# Designing a minibinder against a Gordonia YbaB/EbfC family protein

The binder covers a largely helical surface of the YbaB/EbfC family DNA-binding protein from Gordonia. Hydrophobic side chains from a long N-terminal helix and a later helical stretch form most of this site, with polar residues and loops alongside. The 91-residue minibinder meets it with its second and third helices.

Target sequence: MSVMDEVQRTAERQLDMLEDVQRKLGTLTVQETGDDGRVTVDVDVSGAMIGLRLSAGAGNGRPAALADAIVRTAVRAATRVFTERAEIMSEFVAQFTELTGESLEPDSESVRPTFREPETEGES

Starting binder sequence: DEEVEELIKDFVEFSKIIKKISSDDDDDDDDGYYSKEELFEMLLETYISLMRYFVRRLRSSGVNAEEYFKIVKKMFSLTKIFIKSLKILQQ

The predicted pose of the binder on its target:
Amino acid sequence: MSVMDEVQRTAERQLDMLEDVQRKLGTLTVQETGDDGRVTVDVDVSGAMIGLRLSAGAGNGRPAALADAIVRTAVRAATRVFTERAEIMSEFVAQFTELTGESLEPDSESVRPTFREPETEGES
Amino acid sequence: DEEVEELIKDFVEFSKIIKKISSDDDDDDDDGYYSKEELFEMLLETYISLMRYFVRRLRSSGVNAEEYFKIVKKMFSLTKIFIKSLKILQQ
């Protein structure tokens, strides 16, 4: 297999990883319940509330208690979705970096250290 | 950001040159500037630099969902161009 064939195969795998992470982020939602199951909140990947369902007795008939329950449930949902998306991205970054470093990044070390002067050797 | 935009511009320019080679009616004067091997190396070098940059941005703390989508979508677009250009160079 030629170098160009290997690079193309690696790039196609990178494309698959990118499509997969796009799909995972685009479909990530979190559902949380509160108020003893009487409040249900759905949150999308940005932390925005995209669904709210209330059952009988939510807030024990008190609007302030209900509002508080909704807010607390939404905050928990958002916290979970932020954690889950961070995990998705961390795994993607690790896999993508490994793939890129193995085939497409001939010198990941050149990014890391201090300056190295060019060597013009020779032998001596 | 402007350095990244310049890298993207260079990458896209190399891909356009490659596309011209595959469709040229030839032997126009333009073809003689770069060999296929030189174009491959320039395309690969800019692609790797861009992917390193975007990975570093994804690794930074504080990246929100909009930024994740924007970065991943740009990487996807560039990788599609890269694959298409590689296929042309292999012909």

All structures and outcomes here are computed predictions, and none comes from a binding experiment. Each variant makes one substitution in the best design so far and is compared with that design.

## 1. Position 69, helix 3

In the model, F to H at position 69 renders the binder less sticky toward the target. The phenylalanine lies against target L25, G26 and V45, whereas histidine keeps only L25. The smaller, more polar ring probably covers this nonpolar patch less well, and F69 stays.

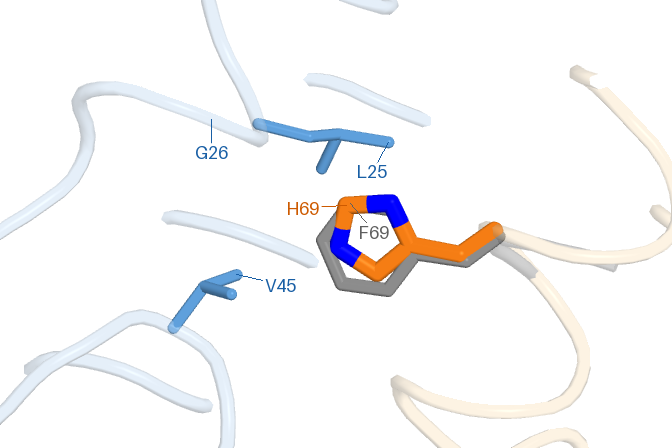
F to H at position 69, with the old side chain in gray, the new one in orange, and target L25, G26 and V45 in blue. The close-ups each come from a single predicted structure, whose polar contacts are dashed; only those that persist from model to model count as bonds in the text.

## 2. Position 58, helix 2

With L to Y at position 58, the binder's predicted hold on the target loosens greatly. The leucine nestles among target M89, F92 and V93. Tyrosine may be too bulky for this hydrophobic cluster, but the variant cannot be placed reliably on the target, so its contacts are unknown. The binder keeps L58.

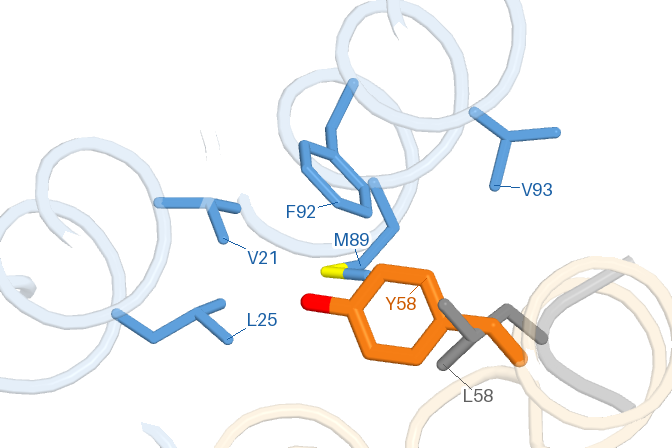
L to Y at position 58, overlaid on the earlier pose beside target V21, L25, M89, F92 and V93.

## 3. Position 79, helix 3

Consider T to L at position 79, which tends to leave predicted binding alone. Threonine touches target L15, and leucine also reaches A11, Q14 and L18. Other binder residues lose contacts with target L15, Q22 and E105, which may cancel the gain. The substitution is not kept.

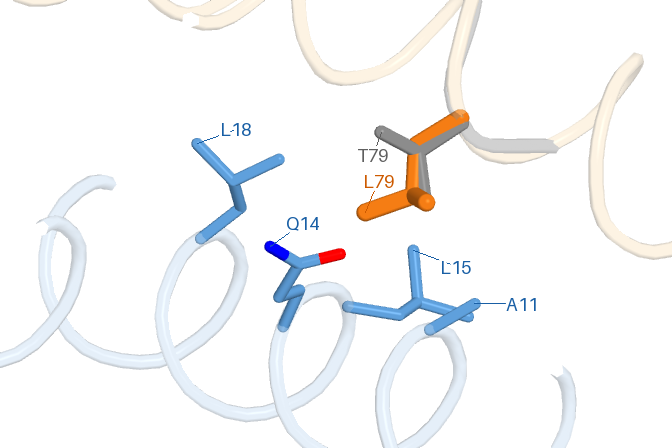
T to L at position 79, with target A11, Q14, L15 and L18.

## 4. Position 79, helix 3

Once T to I at position 79 is in the sequence, affinity is expected to be lower. Isoleucine adds target Q14, L18 and F96 to the L15 contact, but binder V72 leaves target V21 and Q22, and binder I48 leaves target E105. Both larger side chains seem to gain local packing at a cost elsewhere, and T79 remains.

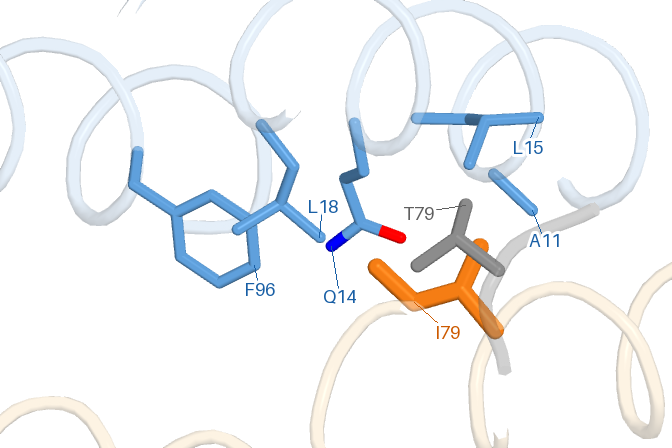
T to I at position 79, with target A11, Q14, L15, L18 and F96.

## 5. Position 76, helix 3

With F to K at position 76, the modelled complex seems much more tightly bound. Lysine preserves the phenylalanine's contacts with target L15, L18 and E19 and adds a hydrogen bond to target Q22. The pose shifts, and binder K87 meets target Q8.

Lysine plausibly suits this mixed surface because its carbon chain can cover the leucines while its charged tip favors the polar, acidic neighbors. This variant becomes the best design so far.

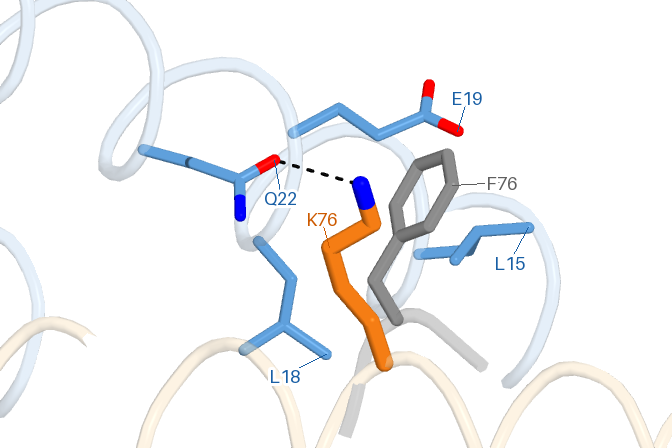
F to K at position 76, with target L15, L18, E19 and Q22.

## 6. Position 75, helix 3

In the prediction, M to Y at position 75 leaves the binder about as sticky as before. Methionine bridges target L18 and F96. The variant binds in a different pose, with tyrosine against target V7, A11, Q14 and L104 and hydrogen-bonded to Q14. The rearrangement brings no clear advantage, so M75 stays.

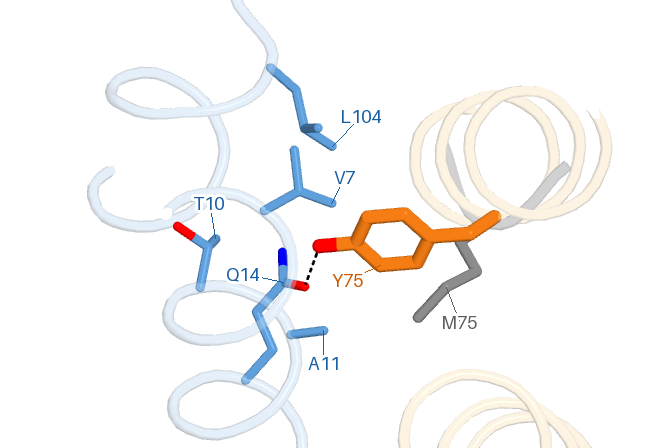
M to Y at position 75, with target V7, T10, A11, Q14 and L104.

## 7. Position 49, helix 2

With S to D at position 49, the computed hold of the binder on the target tightens. Neither residue makes a lasting target contact, so local packing does not explain the gain. Elsewhere, binder Q90 acquires a hydrogen bond to the backbone of target D5, which may reflect an indirect effect. D49 joins K76 in the best design so far.

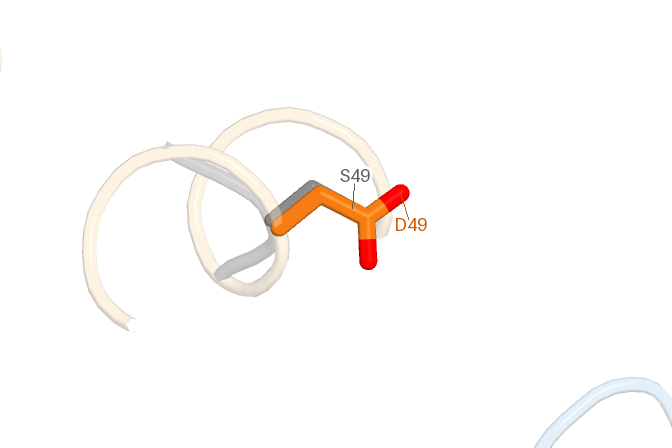
S to D at position 49, with no target residue close enough to be drawn.

## 8. Position 76, helix 3

Consider K to Q at position 76, which is predicted to worsen binding sharply. In a shifted pose, glutamine touches only target L18 and hydrogen-bonds to its backbone. Lysine's contacts with target L15, E19 and Q22 disappear. Since lysine outperforms both phenylalanine and glutamine, its combination of reach and positive charge probably matters, and it is retained.

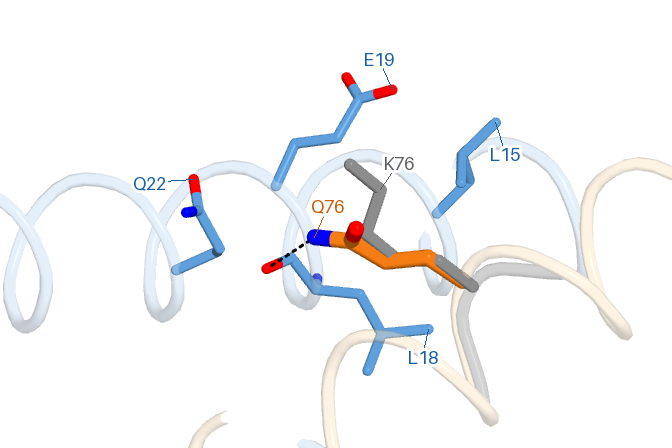
K to Q at position 76, with target L15, L18, E19 and Q22.

## 9. Position 41, helix 2

Once E to W at position 41 is in place, predicted affinity is lower. Glutamate rests against target F115, and tryptophan reaches P113 as well. Meanwhile, binder T79 loses target A11 and binder Q90 loses its bond to the target D5 backbone. Extra contact with the target's tail apparently does not compensate, and E41 stays.

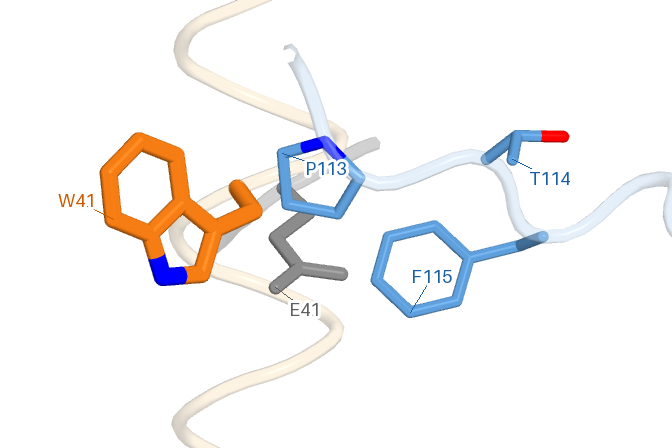
E to W at position 41, with target P113, T114 and F115.

## 10. Position 45, helix 2

With E to Q at position 45, the computed complex seems far more loosely bound. Glutamate lies against target R112, while glutamine finds no steady partner. The pose shifts, and binder Q90 loses its hydrogen bond to target Q8. The two side chains are similar in size, which points to lost attraction to the arginine as a likely cause. The binder keeps E45.

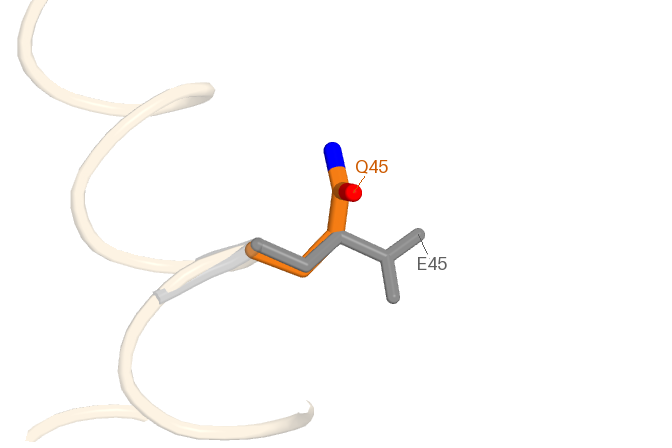
E to Q at position 45, with no target residue near enough to show.

## 11. Position 89, helix 3

In the model, L to N at position 89 makes the binder less sticky. Leucine only grazes target M4, yet with asparagine, which has no consistent contact, the binder adopts a different pose. So light a contact hardly explains this, though asparagine's poor helix propensity could unsettle the end of helix 3. L89 is retained.

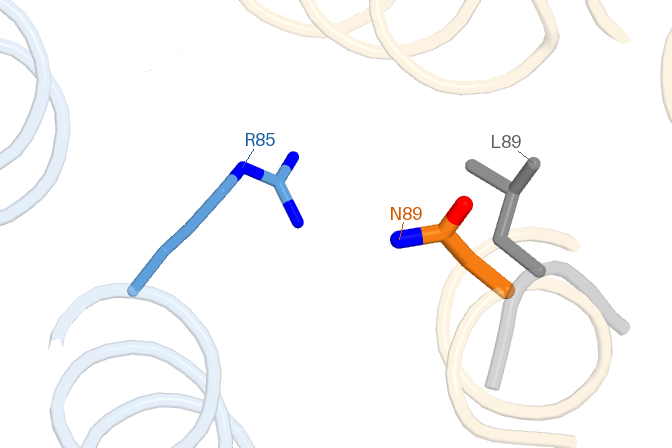
L to N at position 89, shown in the new pose with target R85.

## 12. Position 44, helix 2

With L to Q at position 44, the binder's predicted hold is essentially unchanged. Leucine contacts target L104, while glutamine meets target V7 in a shifted pose. Binder Y47 and I48 also stop packing against target L104, suggesting that this loop contact is dispensable. The substitution is not carried forward.

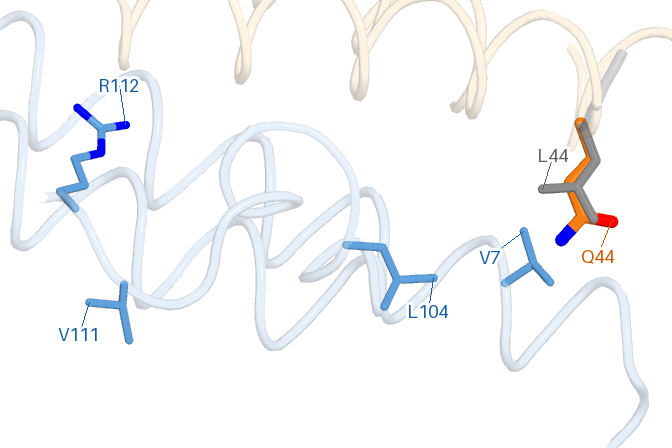
L to Q at position 44, with target V7, L104, V111 and R112.

## 13. Position 83, helix 3

Consider I to H at position 83, which greatly worsens modelled binding. Isoleucine sits against target A11, E12 and L15. Histidine gains a hydrogen bond to E12 but loses L15, as does binder K76. The polar bond seems a poor exchange for hydrophobic cover of that leucine, and I83 stays.

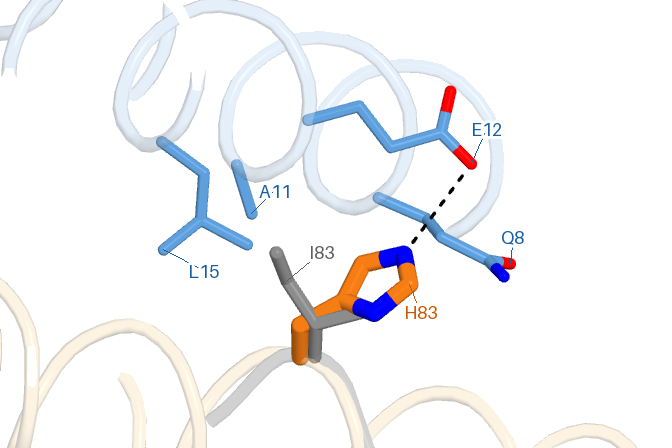
I to H at position 83, with target Q8, A11, E12 and L15.

## 14. Position 90, helix 3

Once Q to N at position 90 is in the sequence, affinity is expected to be much lower. Glutamine touches target M4 and hydrogen-bonds to target Q8 and the D5 backbone. In a shifted pose, asparagine bonds only to D5. The shorter amide probably cannot span the same partners. A new salt bridge from binder R56 to target E117 does not rescue the variant, so Q90 remains.

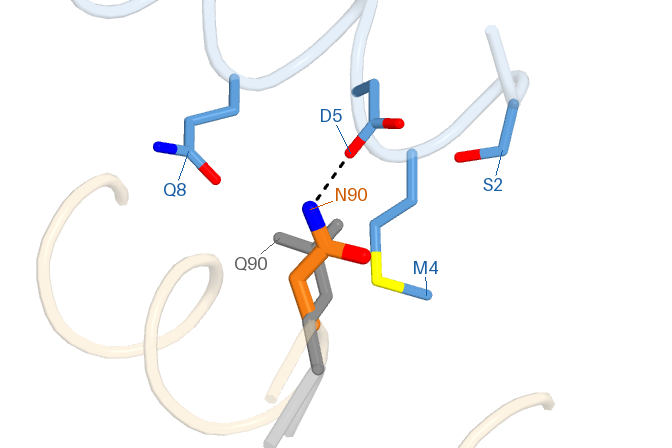
Q to N at position 90, with target S2, M4, D5 and Q8.

## 15. Position 69, helix 3

With F to Y at position 69, the predicted complex seems much more loosely bound. Tyrosine keeps target L25 and G26, adds Q22 and hydrogen-bonds to the L25 backbone, but loses V45. Histidine loses V45 too, suggesting that this patch prefers a fully nonpolar ring joining the target's helix and loop. The binder keeps F69.

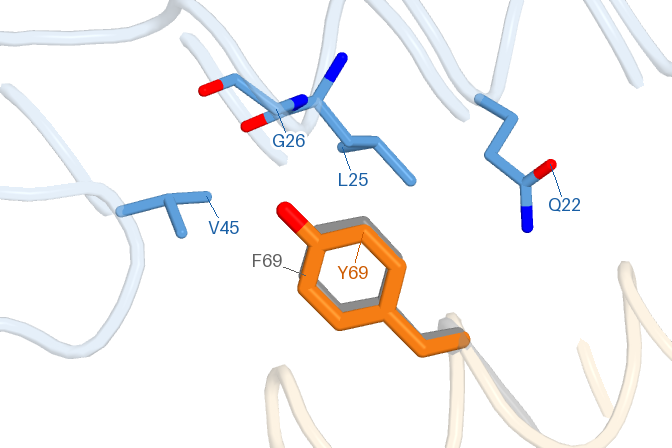
F to Y at position 69, with target Q22, L25, G26 and V45.

## 16. Position 90, helix 3

As computed, Q to E at position 90 renders the binder far less sticky. Glutamate gives up the glutamine's contacts with target M4, D5 and Q8, and the pose shifts. Its side chain cannot donate hydrogen bonds, and its negative charge lies near target D5, where repulsion is likely. Q90 stays.

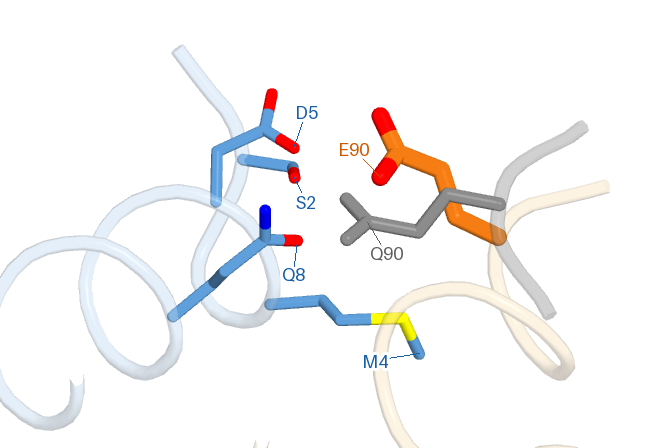
Q to E at position 90, with target S2, M4, D5 and Q8.

## 17. Position 74, helix 3

With K to M at position 74, the modelled hold on the target loosens. Neither side chain steadily touches the target, and the contacts offer no explanation. The substitution is dropped.

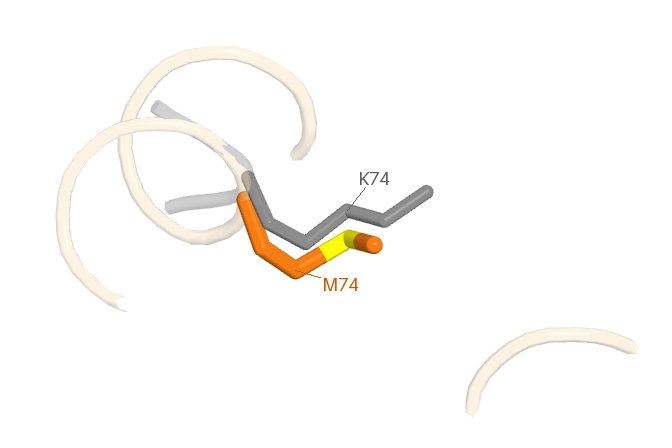
K to M at position 74, with no target residue close enough to appear.

## 18. Position 37, helix 2

Consider E to L at position 37, which tends to worsen predicted binding. Glutamate has no regular target partner, but leucine meets target V45, S46 and R85 in a different pose. Binder A65 normally covers that patch, so the added hydrophobic residue may encourage a competing arrangement. The binder retains E37.

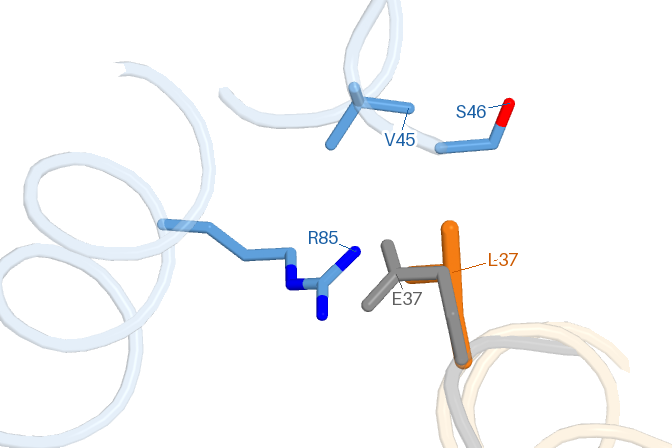
E to L at position 37, shown in the new pose with target V45, S46 and R85.

## 19. Position 82, helix 3

Once F to Y at position 82 is in place, computed affinity is about the same. Phenylalanine contacts target V7 and A11, while tyrosine keeps only A11. As the pose shifts, binder Q90 gains hydrogen bonds to target D5 and the M4 backbone. Binder Y47 loses its hydrogen bond to target Q14, and binder R52 its salt bridge to target E105. These changes may offset each other, and F82 stays.

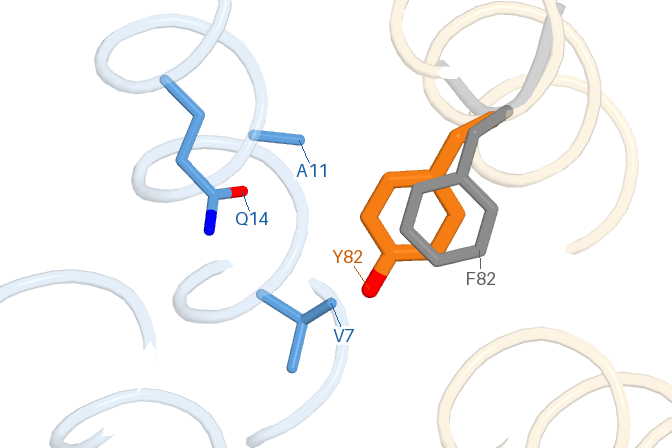
F to Y at position 82, with target V7, A11 and Q14.

## The best design and what the target favors

The best design overall carries F to K at position 76 and S to D at position 49. It is predicted to bind far better than the starting design, with a confidently modelled interface.

Final binder sequence: DEEVEELIKDFVEFSKIIKKISSDDDDDDDDGYYSKEELFEMLLETYIDLMRYFVRRLRSSGVNAEEYFKIVKKMKSLTKIFIKSLKILQQ

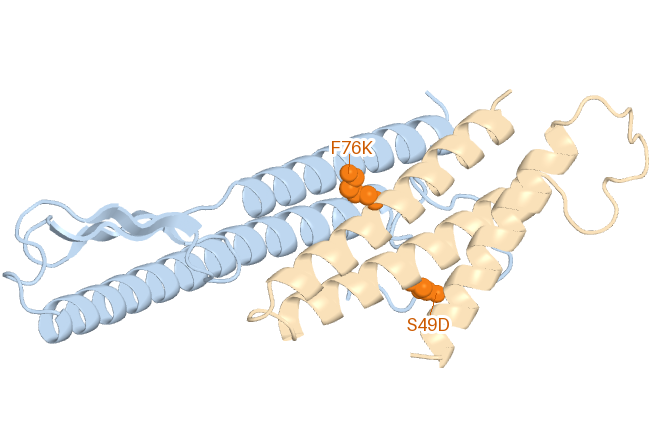
The whole final complex, with the target in pale blue, the binder in pale orange, and binder D49 and K76 as orange spheres.

The predictions favor nonpolar side chains on the target's hydrophobic patches: binder L58 against target M89, F92 and V93, binder F69 across target L25 and V45, and binder I83 over target A11 and L15.

At polar sites, they favor a close match of length and charge. The binder does best with lysine at 76 beside target E19 and Q22, glutamate at 45 beside target R112, and neutral glutamine at 90 reaching target D5 and Q8. Binder E37, D49, K74 and L89 are also preferred over the alternatives tried, despite little or no direct contact. Positions 44, 75 and 82 tolerate the substitutions tried without benefit, as position 79 does leucine.

The predictions argue against polar rings at binder positions 58, 69 and 83, neutralizing 45 or 76, and a shorter or acidic side chain at 90. They also disfavor isoleucine at 79 and tryptophan at 41, where added local contact comes with losses elsewhere.